Engineer: The target is the MepB protein from Bacillota: MDDKNFIRYIGDYRVHDSSIETILQNEDIIQVYLISNENEKIIVTFIDVKSMKSNRPEGMILYSISEMKEQPPFRKFIFVNWDEDNDASLEIIAKDCIFNN

The starting nanobody, numbered sequentially along its chain, is: QVQLVESGGGSVQAGGSLRLSCVASGDVDSILILGWFRQAPGKEREGVAALDVVFRKTYYADSVKGRFTVSLDNAKNTVYLQMNSLKPEDTALYYCAASTAPYPPSIKPKRYGYWGQGTQVTVSA

Modelled complex:
């Protein structure tokens, strides 16, 4: 992950220290269900998904969801793993993301 | 685009304390993680402490936990390493490091793109 490509952290403080519960995909929409460290459910919905790259993402404890530079109209979202020695990963390229509770 | 300058090194007897400072300049608003590393002669550079500027999470090597504390003064763009209960084994050249990428705080040097020149710490028995 290149430091010059970082744009912003996505979501509010509850994303930090959350875990991925499940990922549901229907056509070009992906919903990622997070559980906060206080057991609150957070749903992040990605719209017009171009790609998803993952490696055992369920159960991953998040440091952040970080937006990285991508060619418009697409946006690149990296679910950053707290554990740098763990290779679990999730990357989504989509036009938008929406937080629902 | 980020410059780091360490100070505060010196000689101290075992059991003593020192506080290192690292002043950041340049593109300081882009810094996300600050770390302290050290290198003793004939050894590889090792991580000592790290601090997340945004989430204020800290990480310490097992060998320094409970003795060293990393802290940040945003107004002065300065990160500190308070070193207490110093041992001869802590003798090393100490480096400040910075990352502008959104990694968790880490003691792994590959996570850091910007480095200072180092300040020497010598602990005599």
């Amino acid at each position: 992950m290149d430091d010059k490509n970082f744009i912003r952290y996505i979501g509010d403080y509850r994303v930090h220290d959350s875990s991925i519960e499940t990922i549901l995909q229907n056509e070009d929409i992906i919903q990622v269900y997070l559980i906060s460290n206080e057991n609150e459910k957070i749903i992040v919905t990605f719209i017009d998904v171009k790609s998803m790259k993952s490696n055992r993402p369920e159960g991953m404890i998040l440091y952040s969801i970080s937006e990285m530079k991508e060619q418009p109209p697409f946006r690149k979202f990296i679910f950053v793993n707290w554990d740098e020695d763990n290779d679990a990963s999730l990357e989504i390229i989509a036009k938008d993301c929406i937080f629902n509770n | 685009q980020v410059q780091l300058v360490e100070s505060g090194g010196g000689s101290v007897q075992a059991g003593g304390s020192l506080r290192l400072s690292c002043v950041a300049s340049g593109d300081v608003d882009s810094i996300l993680i600050l770390g302290w590393f050290r290198q003793a002669p004939g050894k590889e550079r090792e991580g000592v402490a790290a601090l997340d500027v945004v989430f204020r999470k800290t990480y310490y090597a097992d060998s320094v936990k409970g003795r060293f504390t990393v802290s940040l003064d945003n107004a002065k763009n300065t990160v500190y390493l308070q070193m207490n209960s110093l041992k001869p084994e802590d003798t090393a050249l100490y480096y400040c490091a910075a990352s502008t990428a959104p990694y968790p705080p880490s003691i792994k040097p590959k996570r850091y793109g910007y480095w200072g020149q180092g300040t020497q710490v010598t602990v005599s028995a």

Analyst: All structures and outcomes here are computed, not measured by experiment.

Engineer: Is P102R, in the binder's CDR3, expected to increase affinity for the target?

Analyst: No, a decrease is expected. The proline rests against target M1, F6, Y9 and S66, and with arginine the binder cannot be placed reliably. A long, charged side chain probably suits this largely nonpolar patch poorly. The starting design remains the running best.

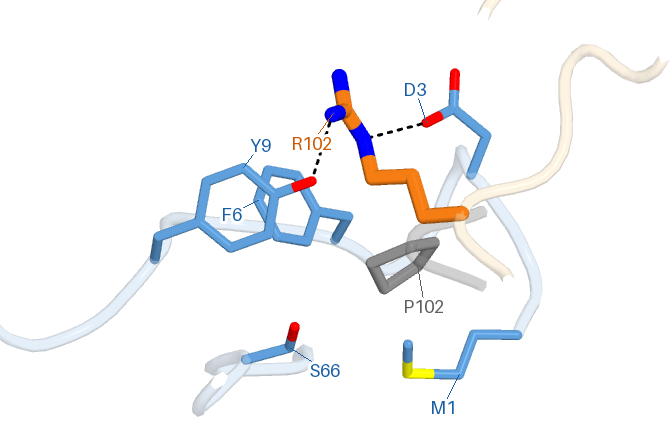
P102R near target M1, D3, F6, Y9 and S66, with the old side chain gray, the new one orange and target residues blue. In every panel, a dashed line is a polar contact in that particular model; the description keeps to bonds found in a majority of the models.

Engineer: If the running best acquires S106H in CDR3, which direction would predicted binding move?

Analyst: Probably nowhere, so the swap is dropped. The serine hydrogen bonds to target E84, whereas histidine only grazes it. Binder P104 picks up contact with E84 while a few other contacts fade. The serine's bond appears dispensable.

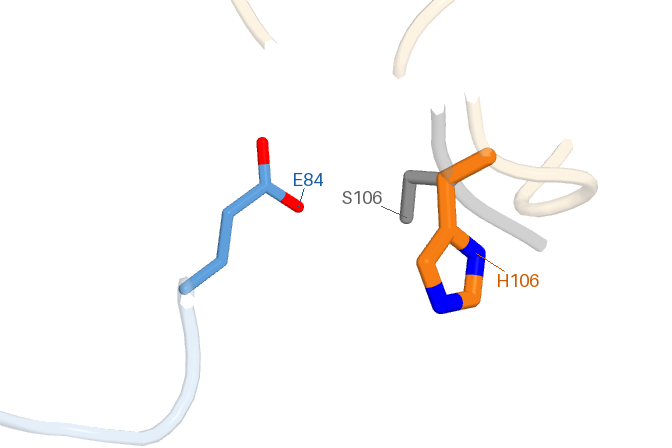
S106H beside target E84.

Engineer: What's the predicted binding outcome of L32Y+V54Y, in CDR1 and CDR2?

Analyst: No meaningful shift, and neither is kept. Binder position 32 retains target F6 and adds Y9, position 54 stays against Y9, and binder P104 reaches target V80. There seems to be room for larger rings beside these aromatics, but no net reward for the pair.

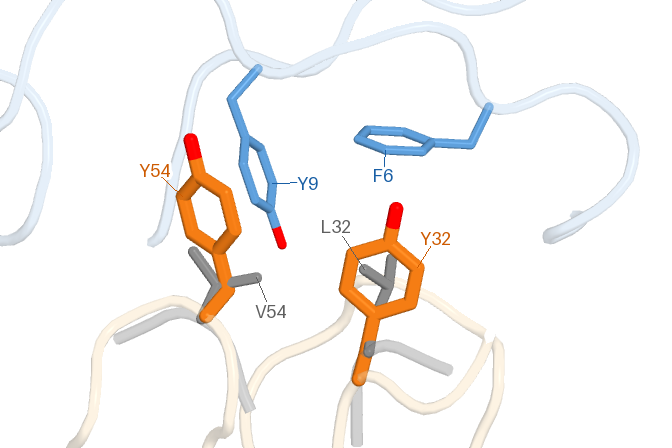
L32Y+V54Y with target F6 and Y9.

Engineer: If Y103L+K108R in CDR3 were the only difference from the running best, would modelled binding remain the same?

Analyst: Yes, about the same, so both are left behind. Leucine still touches target M1 but loses the tyrosine's hydrogen bond to its backbone. Arginine keeps the lysine's salt bridge to target D85 and adds one to E84. The loss and gain may cancel, or both may matter little.

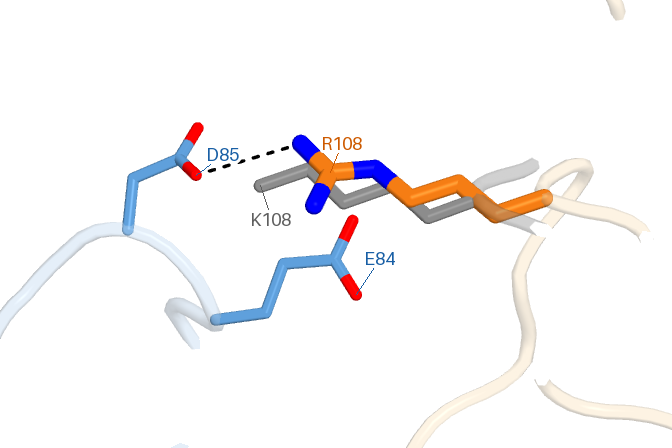
K108R with target E84 and D85.

Engineer: Is F55G+P102N, spanning CDR2 and CDR3, expected to increase affinity?

Analyst: No, a large decrease is expected, and the pair is discarded. Binder F55 lies against target Y9, H16 and Y63. Glycine removes that ring, while asparagine puts a polar group in the proline's mostly nonpolar seat. No dependable complex emerges, and either swap could be responsible.

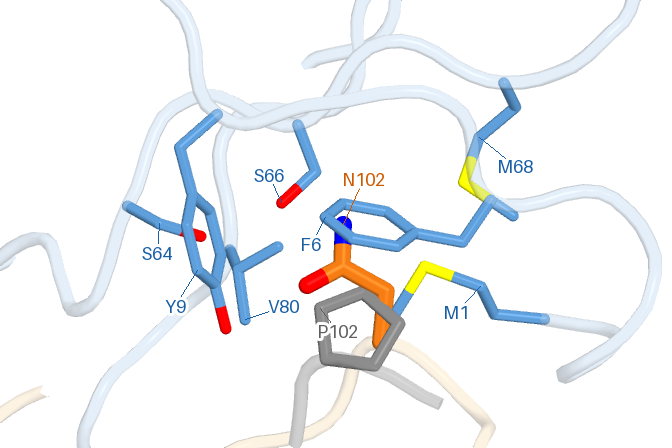
P102N laid onto the earlier design's pose, near target M1, F6, Y9, S64, S66, M68 and V80.

Engineer: Suppose the running best acquires D52W in CDR2. Which way does the prediction move?

Analyst: Downward, so the aspartate stays. Tryptophan preserves both the contact and the hydrogen bond with target Y63, and the binder gains touches on target Y9 and Y13. However, binder T100, Y103 and S106 lose their hydrogen bonds to target D3, M1 and E84, respectively. The bulky ring may shift the binder enough to disturb CDR3.

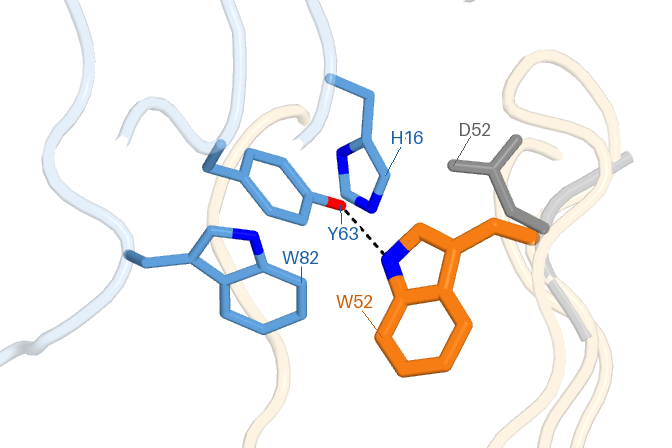
D52W with target H16, Y63 and W82, the old binder laid onto the new pose.

Engineer: What's the computed binding outcome of P102F?

Analyst: A large reduction, and the proline stays. Its contacts with target M1, F6, Y9 and S66 give way to an uncertain binding arrangement. An aromatic ring might look well matched to those neighbors, but it may be too big, and it cannot constrain the backbone as proline does.

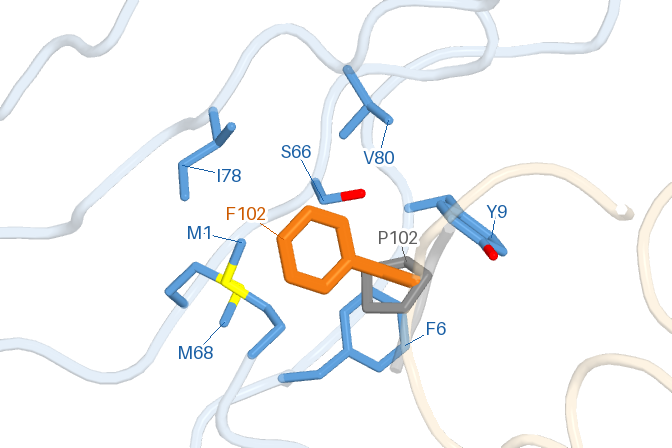
P102F among target M1, F6, Y9, S66, M68, I78 and V80.

Engineer: With P102A+P104F as the only difference, would predicted binding remain the same?

Analyst: No, it would fall sharply, so neither carries forward. Binder P104 normally sits against target Y63 and W82, and with both prolines replaced the binder has no convincing placement. CDR3 may lose its shape, though the two effects cannot be separated.

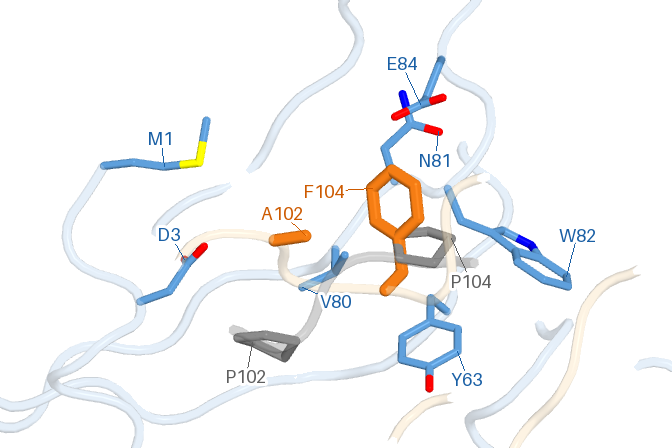
P102A+P104F near target M1, D3, Y63, V80, N81, W82 and E84.

Engineer: Is P102I expected to strengthen binding?

Analyst: No, a steep drop is expected, and the swap is rejected. Isoleucine offers a moderately sized nonpolar side chain to the patch around target F6 and Y9, yet the modelled complex is again unreliable. With arginine and phenylalanine also falling short on their own, I infer that proline's compact ring and restricted backbone matter more than hydrophobicity alone.

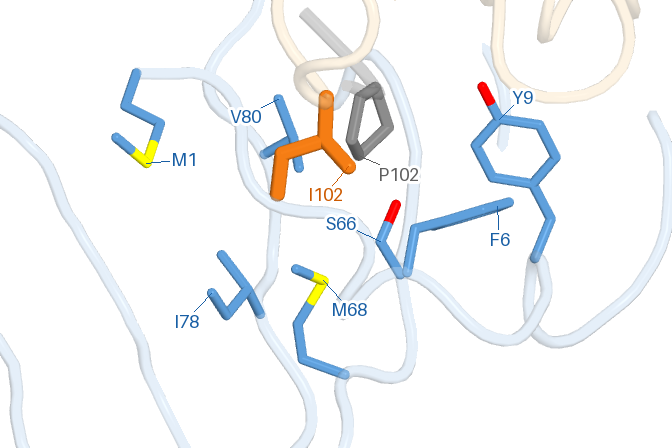
P102I among target M1, F6, Y9, S66, M68, I78 and V80.

Engineer: If the running best takes on I107T in CDR3, where would modelled binding go?

Analyst: It most likely stays flat, and the swap is not kept. Neither residue makes lasting contact with the target. Binder P102 and Y103 loosen their hold on target M1, and binder P105 leaves target W82, apparently at little cost.

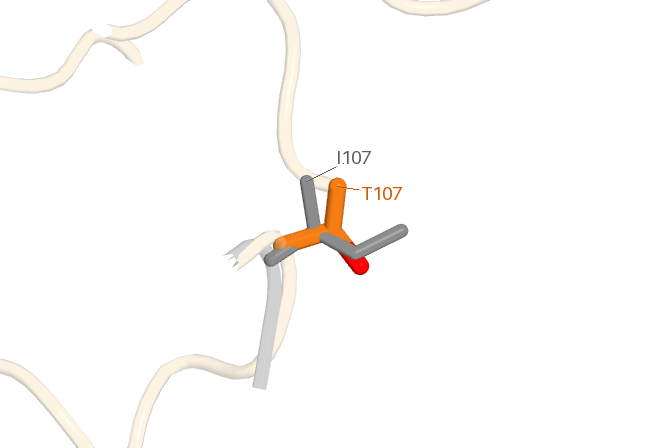
I107T, with no target residue close enough to be drawn.

Engineer: What's the predicted outcome of L32I+Y114H, in CDR1 and CDR3?

Analyst: A reduction, so both are set aside. Binder L32 leans on target F6, while binder Y114 only brushes target D3. After the swaps, the binder's position is in doubt. Isoleucine's earlier branching could spoil the fit, or the tyrosine could support CDR3, but this step cannot tell.

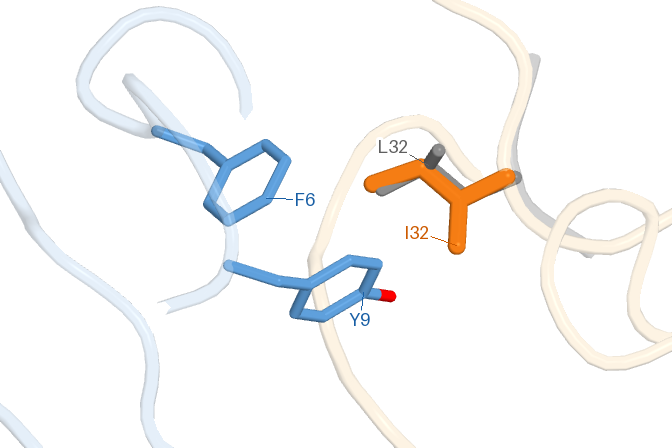
L32I with target F6 and Y9.

Engineer: If only F55V+T100Y, in CDR2 and CDR3, were changed, would computed binding hold steady?

Analyst: No, it would decrease, and the running best stands. Valine has less reach than the ring spanning target Y9, H16 and Y63. Tyrosine replaces a small threonine that touches and hydrogen bonds to target D3. Either could explain why no trustworthy arrangement is found.

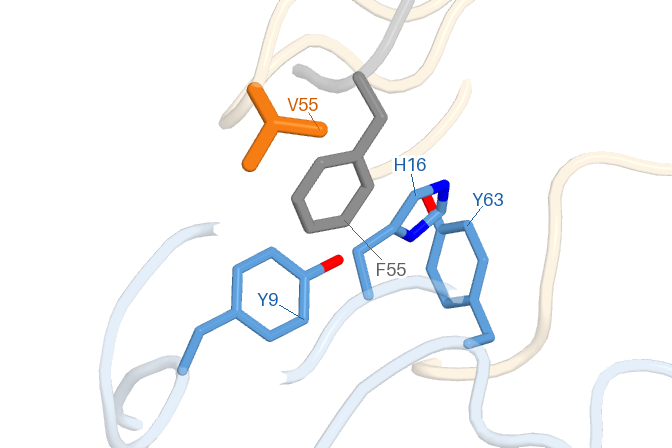
F55V with target Y9, H16 and Y63.

Engineer: Is Y103R expected to increase affinity?

Analyst: Yes, an increase is expected, and this becomes the running best. The side chain leaves target M1, giving up the hydrogen bond to its backbone, and forms a salt bridge with target E84. Binder P104 also meets E84, while binder S106 loses its bond to it and binder K108 lets go of both E84 and D85. Positive charge here plausibly suits that acidic loop, since leucine, in its paired swap, brought no gain.

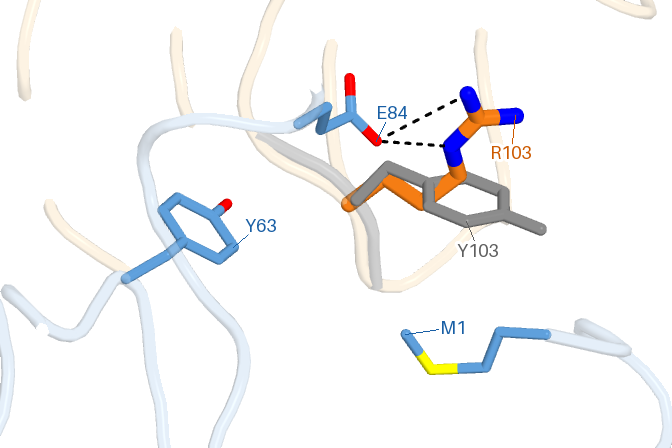
Y103R with target M1, Y63 and E84.

Engineer: If this running best acquires K57R in CDR2, which direction would predicted binding move?

Analyst: Upward, most likely, and the swap is kept. Arginine preserves the lysine's hydrogen bond to target H16 and salt bridge to D17. It also lies against target W82, which the lysine no longer reaches in the Y103R design. Its flat, charged tip may suit a spot with both rings and an acid. Elsewhere, binder F55 gains target S64, P102 regains S66, and K108 recovers its bridge to D85.

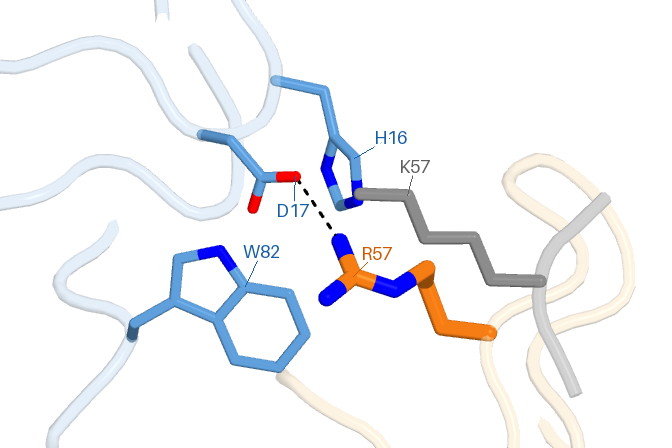
K57R with target H16, D17 and W82.

Engineer: What's the modelled binding outcome of V53P+K108R, in CDR2 and CDR3?

Analyst: An improvement, and both join the running best. Binder position 53 has no stable target contact before or after, and arginine at 108 bridges to target D85 just as lysine does. Binder P102 trades target Y9 for M68. These contacts don't really explain the gain. Proline might stiffen CDR2, but neither swap can be credited alone.

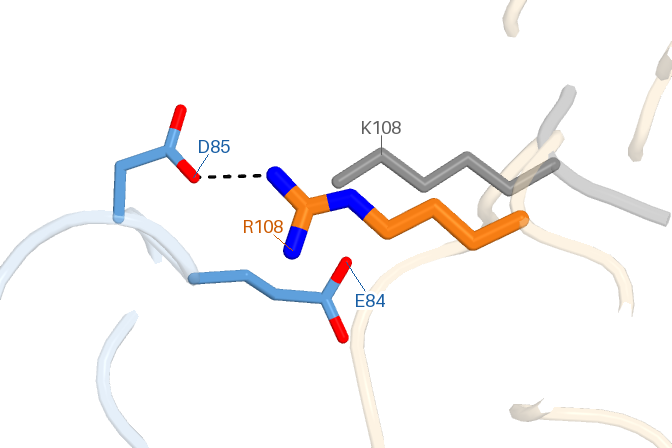
K108R beside target E84 and D85.

Engineer: If L32E were the only difference from the running best, would predicted binding remain the same?

Analyst: No, it would drop heavily, so leucine stays. Its contact with target F6 is replaced by an unresolved binding arrangement. A negative charge is probably costly against that ring, whereas tyrosine, tolerated here alongside V54Y, still offers a nonpolar face.

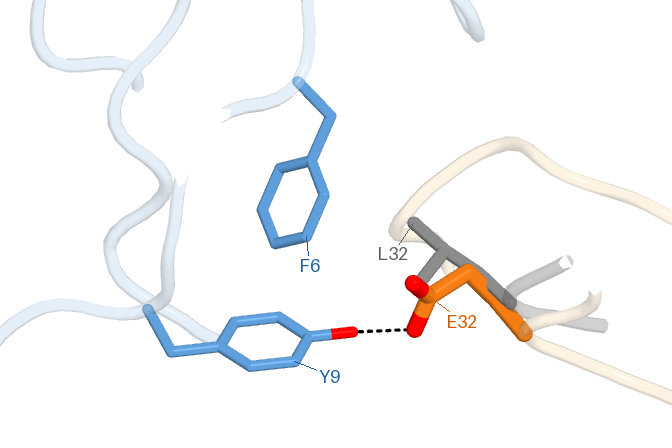
L32E with target F6 and Y9.

Engineer: Is P104I expected to raise affinity?

Analyst: No, a large decrease is expected, and it is not adopted. Isoleucine keeps the proline's contacts with target Y63 and W82 and adds E84, so the contacts don't account for the loss. As at binder position 102, proline may be holding CDR3 in shape.

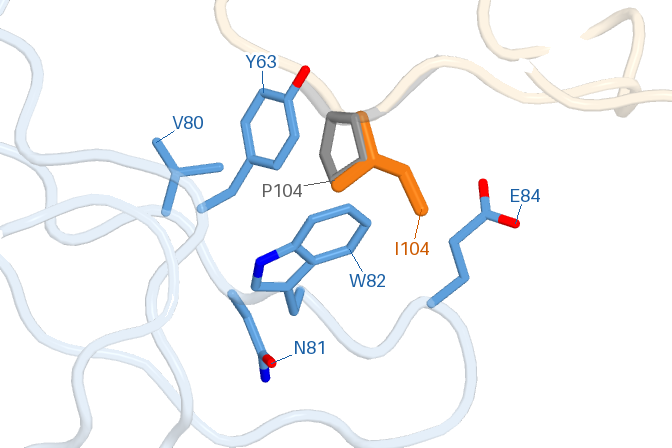
P104I with target Y63, V80, N81, W82 and E84.

Engineer: Which design comes out best overall?

Analyst: The one carrying V53P+K57R+Y103R+K108R. It is predicted to bind far better than the start, with a confidently modelled interface: QVQLVESGGGSVQAGGSLRLSCVASGDVDSILILGWFRQAPGKEREGVAALDPVFRRTYYADSVKGRFTVSLDNAKNTVYLQMNSLKPEDTALYYCAASTAPRPPSIRPKRYGYWGQGTQVTVSA

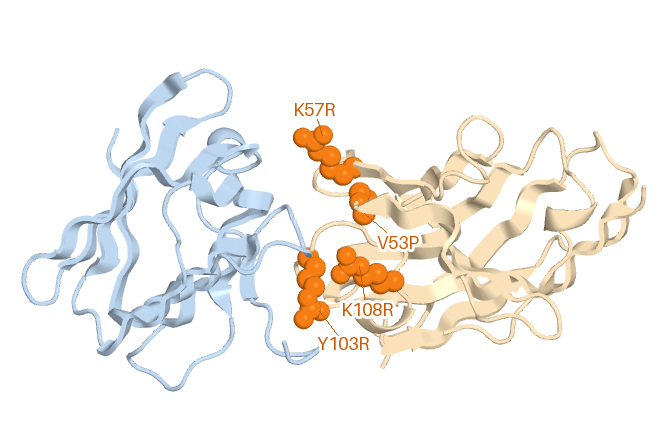
The whole final complex, with the target pale blue, the binder pale orange and the side chains that differ from the start as orange spheres.

Engineer: So what does this target want from a binder?

Analyst: The predictions favor prolines at binder positions 102 and 104, the first against target M1, F6, S66 and M68, the second against Y63 and W82. They favor a nonpolar face at binder 32 for target F6, and aspartate over tryptophan at binder 52 beside target Y63. Binder F55, spanning target Y9, H16, Y63 and S64, and binder T100, at target D3, also look worth keeping, though each was replaced only in pairs.

Around that core, they favor positive charge. Binder R57 engages target H16, D17 and W82, while binder R108 and R111 pair with target D85 and E84, respectively. Arginine is also favored at binder 103, although in the final model it rests on target M1, so its bridge to E84 is an uncertain explanation. Binder P53 is supported only together with R108.

The predictions argue against replacing P102 or P104, placing an acid at 32, or adding bulk at 52. Extra contacts alone are no guarantee of stronger predicted binding.